# Mutating a minibinder against a bacterial plasmid stabilization protein

The target is a bacterial plasmid stabilization protein, or possibly one domain of it: MTTKLVWTPRARSDVKKIYVDIGKSQPLAAERYFARFRAKAESLIDHPHLGERHPEIFPSARMLVEAPYVILYETVPDTDDDEIRCVEIVRVNDGRRDLRTLF

The starting design is a 75-residue minibinder: DEEEEIIEELWEELQELIKKLRNKPGNSKAAVKRVIDFIKFFLDDDDDDVDKDEIIEVLEAIIKVIEKFLEEADQ

This is the structural model for those sequences.
């Protein structure tokens, strides 16, 4: 039984925008951010509760940091128990902005 | 239709650049894998809602990345 990693359409769009915007002047930095976002998200397959809860953003929110960006995700089910079927990456955003305005 | 022609031309350019990168000495396997990972993440998605302008932007960004990989391989 293996935890599934899913990227929402909004999260894919967030990553695309970051990659394109940085890539205009720093294409290798854009690639490195993309690789780091993927690696951090993939670590959740084995460690779905790695990110701390941030319910002030949205009720099920958990967060990983890849400075200056944050990766917002949730587990399915939304519990602290071992039986996680899915990790869903919801958003990837600049962590300096007020993340509550995204939801 | 015009956007589809642009996408096809960018795709062909991308394929030529991947071929060039694959033929470079050094760490070309790793660089090619990273390019393919970008492609799978952004372009192999079966999302019919993707705006063609967004596809063009992604293809142009990937091409710039490959061009930088090729420049470093020549160093």
């Amino acid at each position: 039984m293996t935890t599934k990693l899913v990227w929402t359409p909004r999260a894919r769009s967030d990553v695309k925008k970051i990659y394109v915007d940085i890539g205009k002047s720093q294409p290798l930095a854009a690639e490195r951010y993309f690789a780091r976002f993927r690696a951090k998200a993939e670590s959740l397959i084995d460690h779905p509760h790695l990110g701390e809860r941030h319910p002030e953003i949205f009720p099920s929110a958990r967060m990983l940091v890849e400075a200056p960006y944050v990766i917002l995700y949730e587990t399915v089910p939304d519990t602290d128990d071992d039986e996680i079927r899915c990790v869903e990456i919801v958003r990837v955003n600049d962590g300096r902005r007020d993340l509550r305005t995204l939801f | 239709d015009e956007e589809e022609e642009i996408i096809e031309e960018l795709w062909e350019e991308l394929q030529e650049l991947i071929k060039k990168l694959r033929n470079k000495p050094g760490n070309s396997k790793a660089a090619v894998k990273r390019v393919i990972d970008f492609i799978k993440f952004f372009l192999d998605d079966d999302d019919d809602d993707v705006d063609k302008d967004e596809i063009i932007e992604v293809l142009e960004a990937i091409i710039k990345v490959i061009e930088k990989f090729l420049e470093e391989a020549d160093q």

The site is mostly helical. The target's Val15, Tyr19 and Phe34, with Trp7 from a strand, form a hydrophobic patch bordered by positively charged Arg12, Lys16 and Arg38. The surface continues past Val20, Gly23 and Lys24 to Pro27, Leu28 and Glu31. The binder meets it with its second and third helices.

All structures and outcomes here are computed predictions, and none has been checked by experiment.

## F41Y + E72F

The binder's Phe41, in helix 2, lies against target Trp7, Arg12, Val15 and Phe34, with a backbone hydrogen bond to Arg12. Its Glu72, in helix 3, touches target Leu28.

The mutant ranks worse than the starting design. Phe72 still meets Leu28, but Tyr41 trades the old contacts for target Arg38. The added hydroxyl may be poorly accommodated in the hydrophobic patch, though either mutation could contribute.

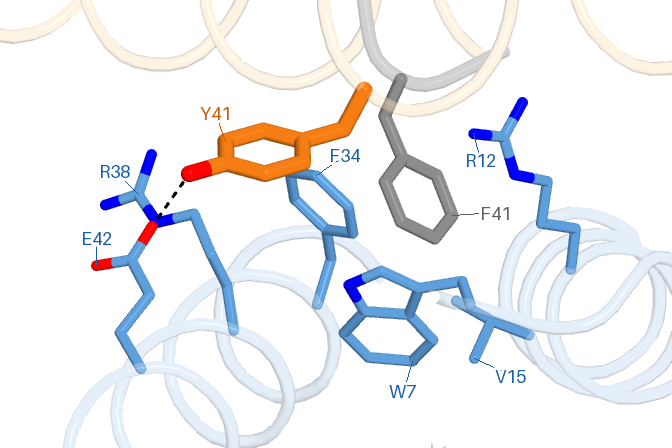
F41Y beside target Trp7, Arg12, Val15, Phe34, Arg38 and Glu42, with the old side chain gray, the new one orange and target residues blue. In every panel, a dashed line is a polar contact in that particular model; a bond that most other predictions lack is treated as absent in the text.

## F38H + I62L

In binder helix 2, Phe38 contacts target Tyr19, Glu31 and Phe34, while Ile62 in helix 3 only grazes Tyr19.

The calculation disfavors the pair. His38 keeps the aromatic neighbors and hydrogen-bonds to Glu31, and Leu62 settles against Tyr19, but binder Arg34 loses its packing with Glu31. The new bond may not repay the cost of burying a more polar ring.

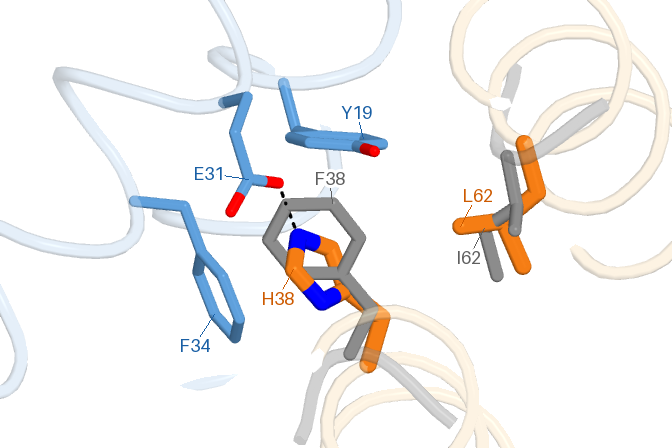
F38H + I62L with target Tyr19, Glu31 and Phe34.

## F41K + E57Y

Lysine replaces the binder's Phe41 on the hydrophobic patch, and tyrosine replaces its Glu57, which rests on target Val20 from helix 3.

By the model, this mutant is far less likely to bind. No reliable placement emerges, so there are no new contacts to examine. A positive charge on a nonpolar surface beside target Arg12 is a plausible cause.

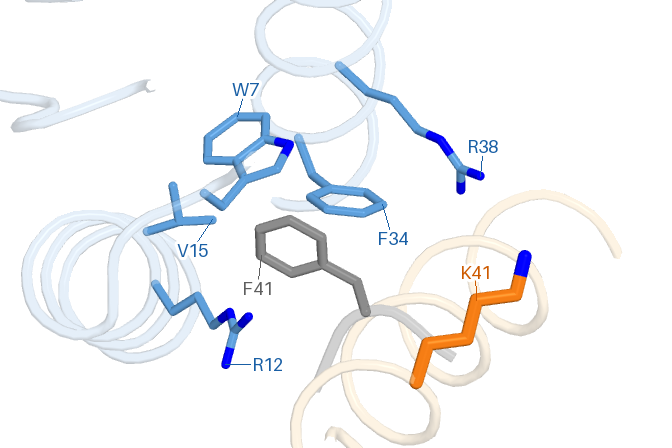
F41K with target Trp7, Arg12, Val15, Phe34 and Arg38.

## F41Y + A61Q

The binder's Phe41 gains a hydroxyl at the patch, and its Ala61, in helix 3 against target Tyr19 and Val20, becomes glutamine.

The result ranks far worse, and the model cannot settle on a complex. Since the earlier Tyr41 mutant still docks, glutamine may add to the trouble by crowding a place where the helices approach closely.

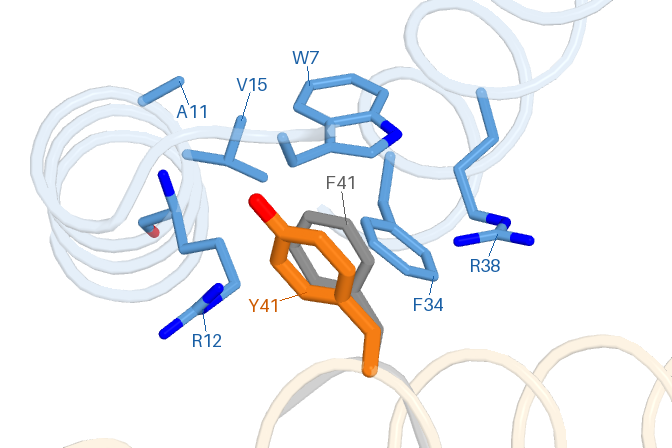
F41Y with target Trp7, Ala11, Arg12, Val15, Phe34 and Arg38.

## K64Q + K68R

Both lysines belong to binder helix 3. Lys64 touches target Pro27, and Lys68 spans Pro27 and Leu28.

These changes are expected to hurt. Gln64 stays on Pro27, but Arg68 retains only Leu28, and binder Ala61 loses target Val20. Helix 3 may sit less snugly, although the loss cannot be assigned to either mutation.

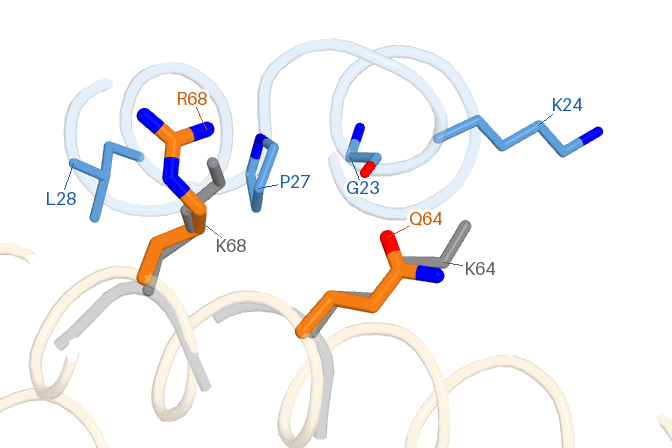
K64Q + K68R with target Gly23, Lys24, Pro27 and Leu28.

## F41K + E57R

Positive side chains replace the binder's Phe41, on the hydrophobic patch, and its Glu57, next to target Val20.

The calculation strongly disfavors this mutant and gives no dependable pose. As with the other Lys41 mutant, losing the ring is a likely cause, and the target's basic residues may also repel the added charge.

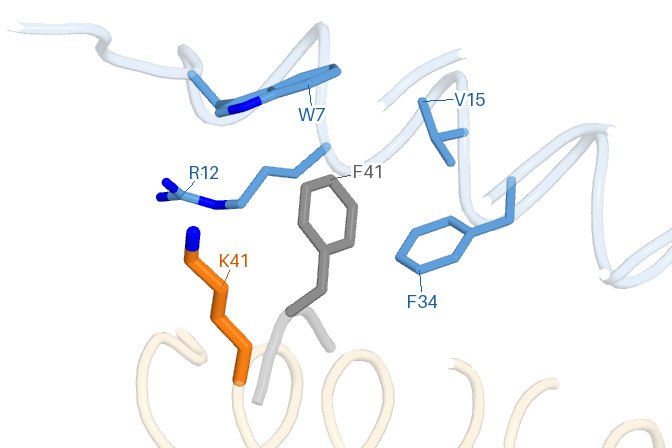
F41K with target Trp7, Arg12, Val15 and Phe34.

## D45N + K68A

Asp45, in a binder loop, lies at the fringe of target Arg12. The binder's Lys68 leans on target Pro27 and Leu28.

This mutant ranks better and becomes the best design so far, so both mutations carry forward. Asn45 now rests against Arg12, while Ala68 keeps both of lysine's partners. A methyl group seems sufficient for that nonpolar surface, but the gain could also come from the closer loop contact.

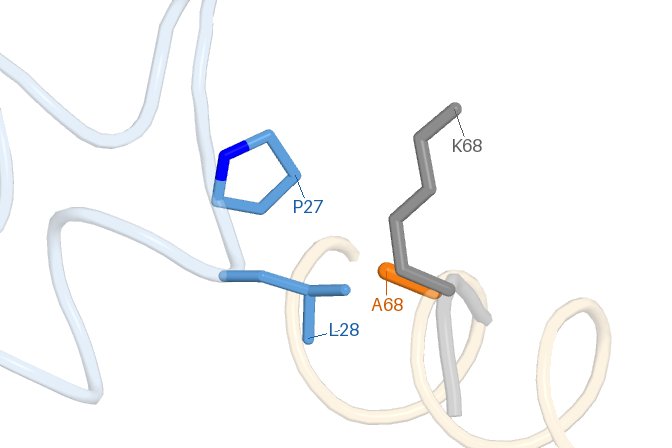
K68A with target Pro27 and Leu28.

## E54Y + I62T

In binder helix 3, Glu54 forms a salt bridge with target Lys16, and Ile62 brushes target Tyr19.

The pair ranks far worse than the best design so far. Tyr54 touches Lys16 without balancing its charge, and Thr62 remains marginal to Tyr19. Binder Glu57 takes over the salt bridge, while Ala61 loses target Val20. The substitute bridge may be a poor replacement, or threonine may weaken the binder's own core.

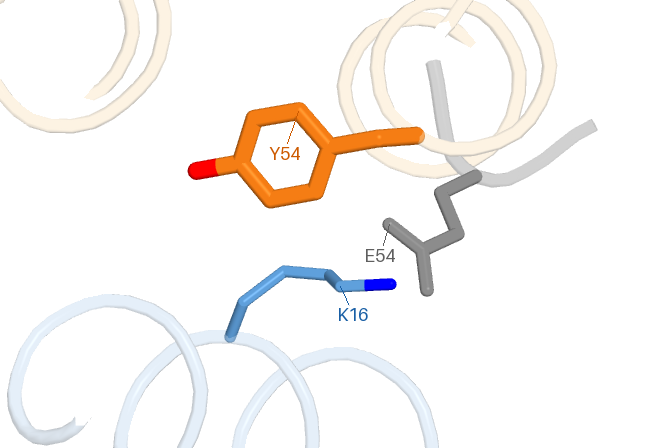
E54Y with target Lys16.

## K64R + F69I

The binder's Lys64 now only skims target Gly23, Lys24 and Pro27. Farther along helix 3, Phe69 covers target Leu28 and Glu31.

The ranking is essentially unchanged, and neither mutation is kept. Arg64 hydrogen-bonds to the backbone of Gly23 and lies along Lys24, whereas Ile69 hardly reaches Leu28. A gain at one position may cancel a loss at the other.

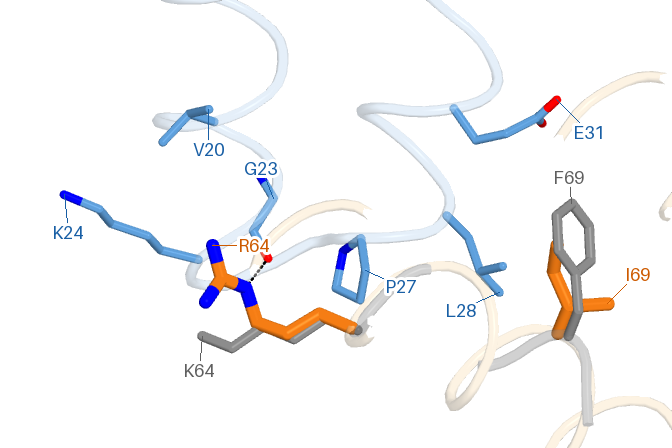
K64R + F69I with target Val20, Gly23, Lys24, Pro27, Leu28 and Glu31.

## F38L + E54D

Two binder side chains shrink: Phe38, against target Tyr19 and Phe34, and Glu54, paired with target Lys16.

The model finds this mutant less likely to bind. Leu38 keeps both aromatic neighbors, but Asp54 loses the salt bridge, probably because it is too short. Elsewhere, binder Phe42 gains Tyr19, while binder Asp37 and Ala68 lose their packing with target Arg38 and Pro27, respectively. Leucine's share of the effect is unresolved.

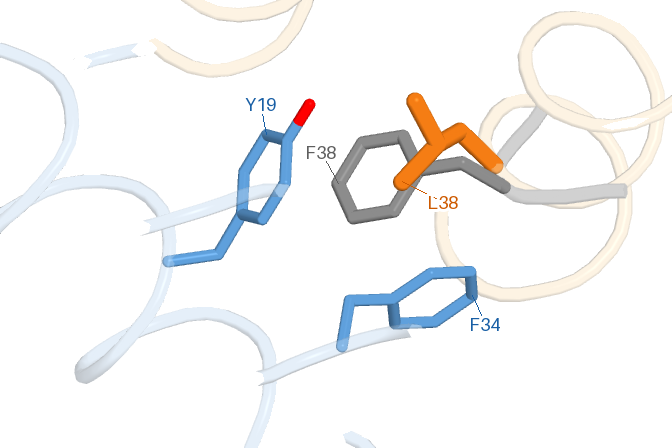
F38L with target Tyr19 and Phe34.

## F41W + F42R

These positions are neighbors in binder helix 2. Phe41 occupies the hydrophobic patch, and Phe42 touches target Val15 and Lys16.

Together the mutations are expected to hurt greatly. Trp41 keeps the same neighbors but lacks the backbone hydrogen bond to target Arg12. Arg42 loses Val15 and brings its positive charge close to Lys16, which also gains packing with binder Glu54. Repulsion is a likely cause, perhaps compounded by the larger ring.

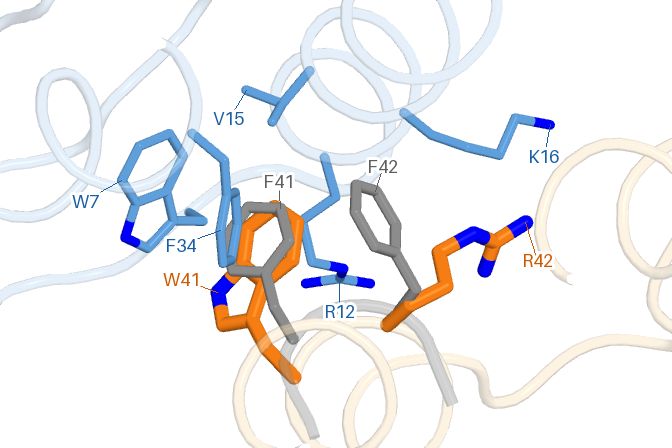
F41W + F42R with target Trp7, Arg12, Val15, Lys16 and Phe34.

## D37P + K64E

Asp37, in binder helix 2, makes a salt bridge with target Arg38. The binder's Lys64 sits loosely by target Gly23, Lys24 and Pro27.

The mutant ranks far worse, with no trustworthy docked structure. Proline removes the charge pair and, lacking an amide hydrogen, may disrupt the helix that carries Phe38 and Phe41. Any effect of Glu64 cannot be separated from this.

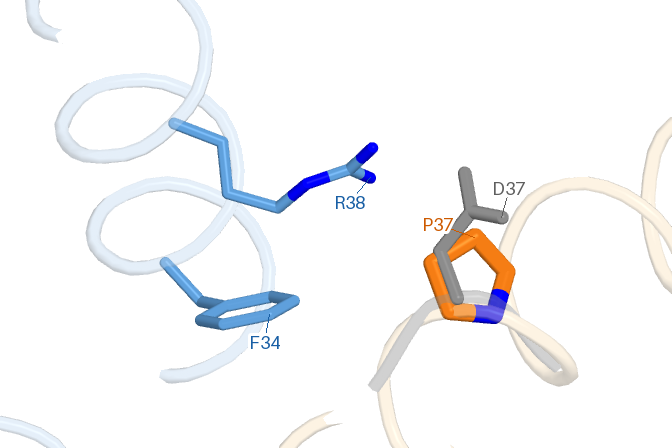
D37P with target Phe34 and Arg38.

## F41M + A68V

Methionine takes the place of binder Phe41 on the patch, and valine replaces binder Ala68 against target Pro27 and Leu28.

This combination is heavily disfavored by the calculation. Met41 reaches target Trp7, Arg12 and Phe34 but loses Val15 and the backbone hydrogen bond. Val68 keeps alanine's contacts, and binder Phe42 gains Arg12. A flexible chain probably fills the patch less well than a flat ring, though valine is also a poorer helix former than alanine.

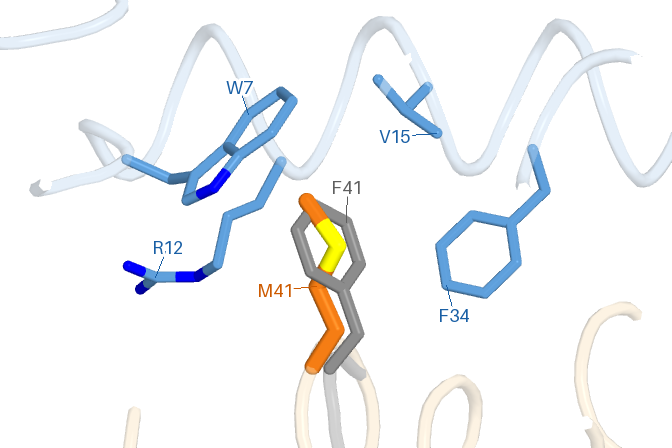
F41M with target Trp7, Arg12, Val15 and Phe34.

## F42A + K64R

The binder's Phe42 rests on target Val15 and Lys16, and its Lys64 makes glancing contact with target Gly23, Lys24 and Pro27.

By the model, the mutant is far more likely to bind, and both mutations join the best design so far. Arg64 lies against Gly23, Lys24 and Pro27 and hydrogen-bonds to the Gly23 backbone. Ala42 retains Lys16, which binder Phe38 now reaches too. Removing the ring may let the helices seat more closely. Arg64 makes the same hydrogen bond alongside F69I without a net gain, but neither mutation is tested alone.

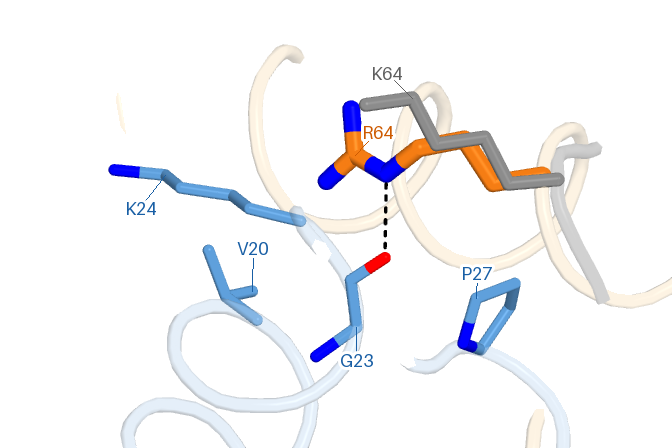
K64R with target Val20, Gly23, Lys24 and Pro27.

## F41E + A61I

An acid replaces binder Phe41 on the patch, and a branched side chain replaces binder Ala61 against target Tyr19 and Val20.

The pair ranks far worse, and the binder shifts position. Glu41 keeps only target Arg12, while Ile61 extends its contacts to target Gly23 and Lys24. Binder Val35 meets Tyr19, and binder Arg34 leaves its salt bridge with target Glu31 to approach the like charge of target Arg38. Both the lost ring and the added bulk could drive this displacement.

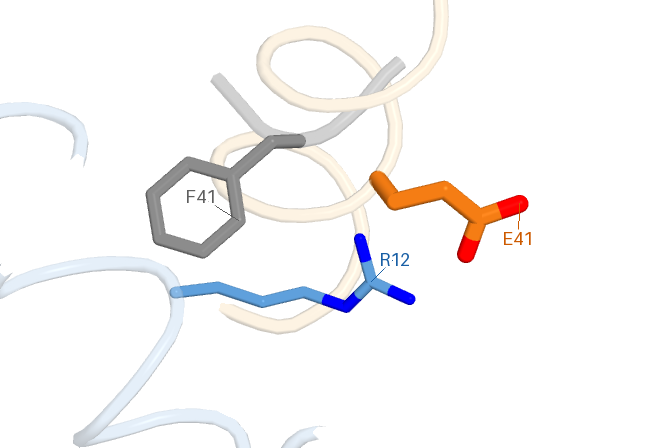
F41E with target Arg12, the old binder laid onto the new pose.

## D1S + V50L

The binder's Asp1 and Val50 lie in loop regions, and neither has a consistent contact with the target.

The mutant ranks about the same and is not retained. Ser1 still has no steady partner, Leu50 grazes target Lys16, and binder Asp48 gains a salt bridge to that lysine. The contacts do not explain why the added bridge brings no benefit.

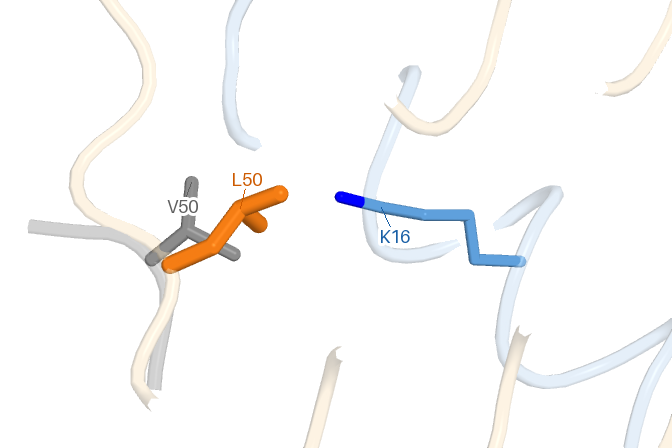
V50L with target Lys16.

## The final design: F42A + D45N + K64R + K68A

The best design overall ranks far better than the start, and its interface is predicted with confidence.

Its sequence is: DEEEEIIEELWEELQELIKKLRNKPGNSKAAVKRVIDFIKFALDNDDDDVDKDEIIEVLEAIIRVIEAFLEEADQ

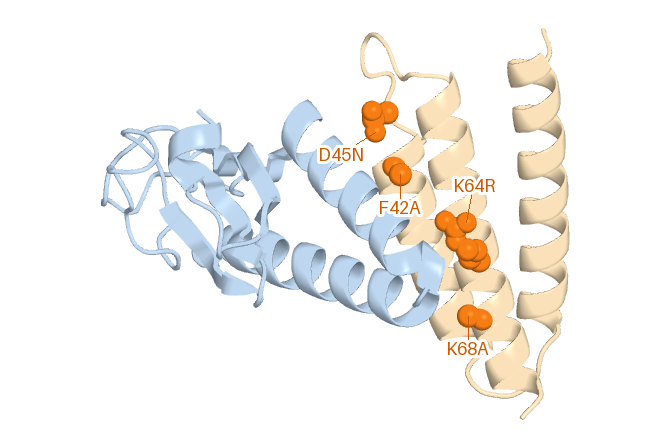
The final complex, with the target pale blue, the binder pale orange and the side chains that differ from the start as orange spheres.

## What this target wants from a binder

The predictions favor phenylalanine at binder position 41, against target Trp7, Arg12, Val15 and Phe34. Every mutant with tyrosine, tryptophan, methionine, lysine or glutamate there ranks worse, although paired mutations make each single-position preference an inference. Binder Phe38 appears to suit the adjoining target Tyr19 and Phe34.

Around this center, the favored design pairs binder Asp37 with target Arg38, binder Glu54 with target Lys16, and binder Arg34 with target Glu31. It keeps positions 42, 61 and 68 small, as alanine. Its Arg64 reaches the backbone of target Gly23, and its Phe69 covers target Leu28. Asn45 accompanies a gain, but its contact with target Arg12 does not persist in the final model.

The calculations argue against charge on the hydrophobic patch, a positive side chain at position 42 beside target Lys16, shortening or removing the acid at 54, bulk at 61, and proline within helix 2.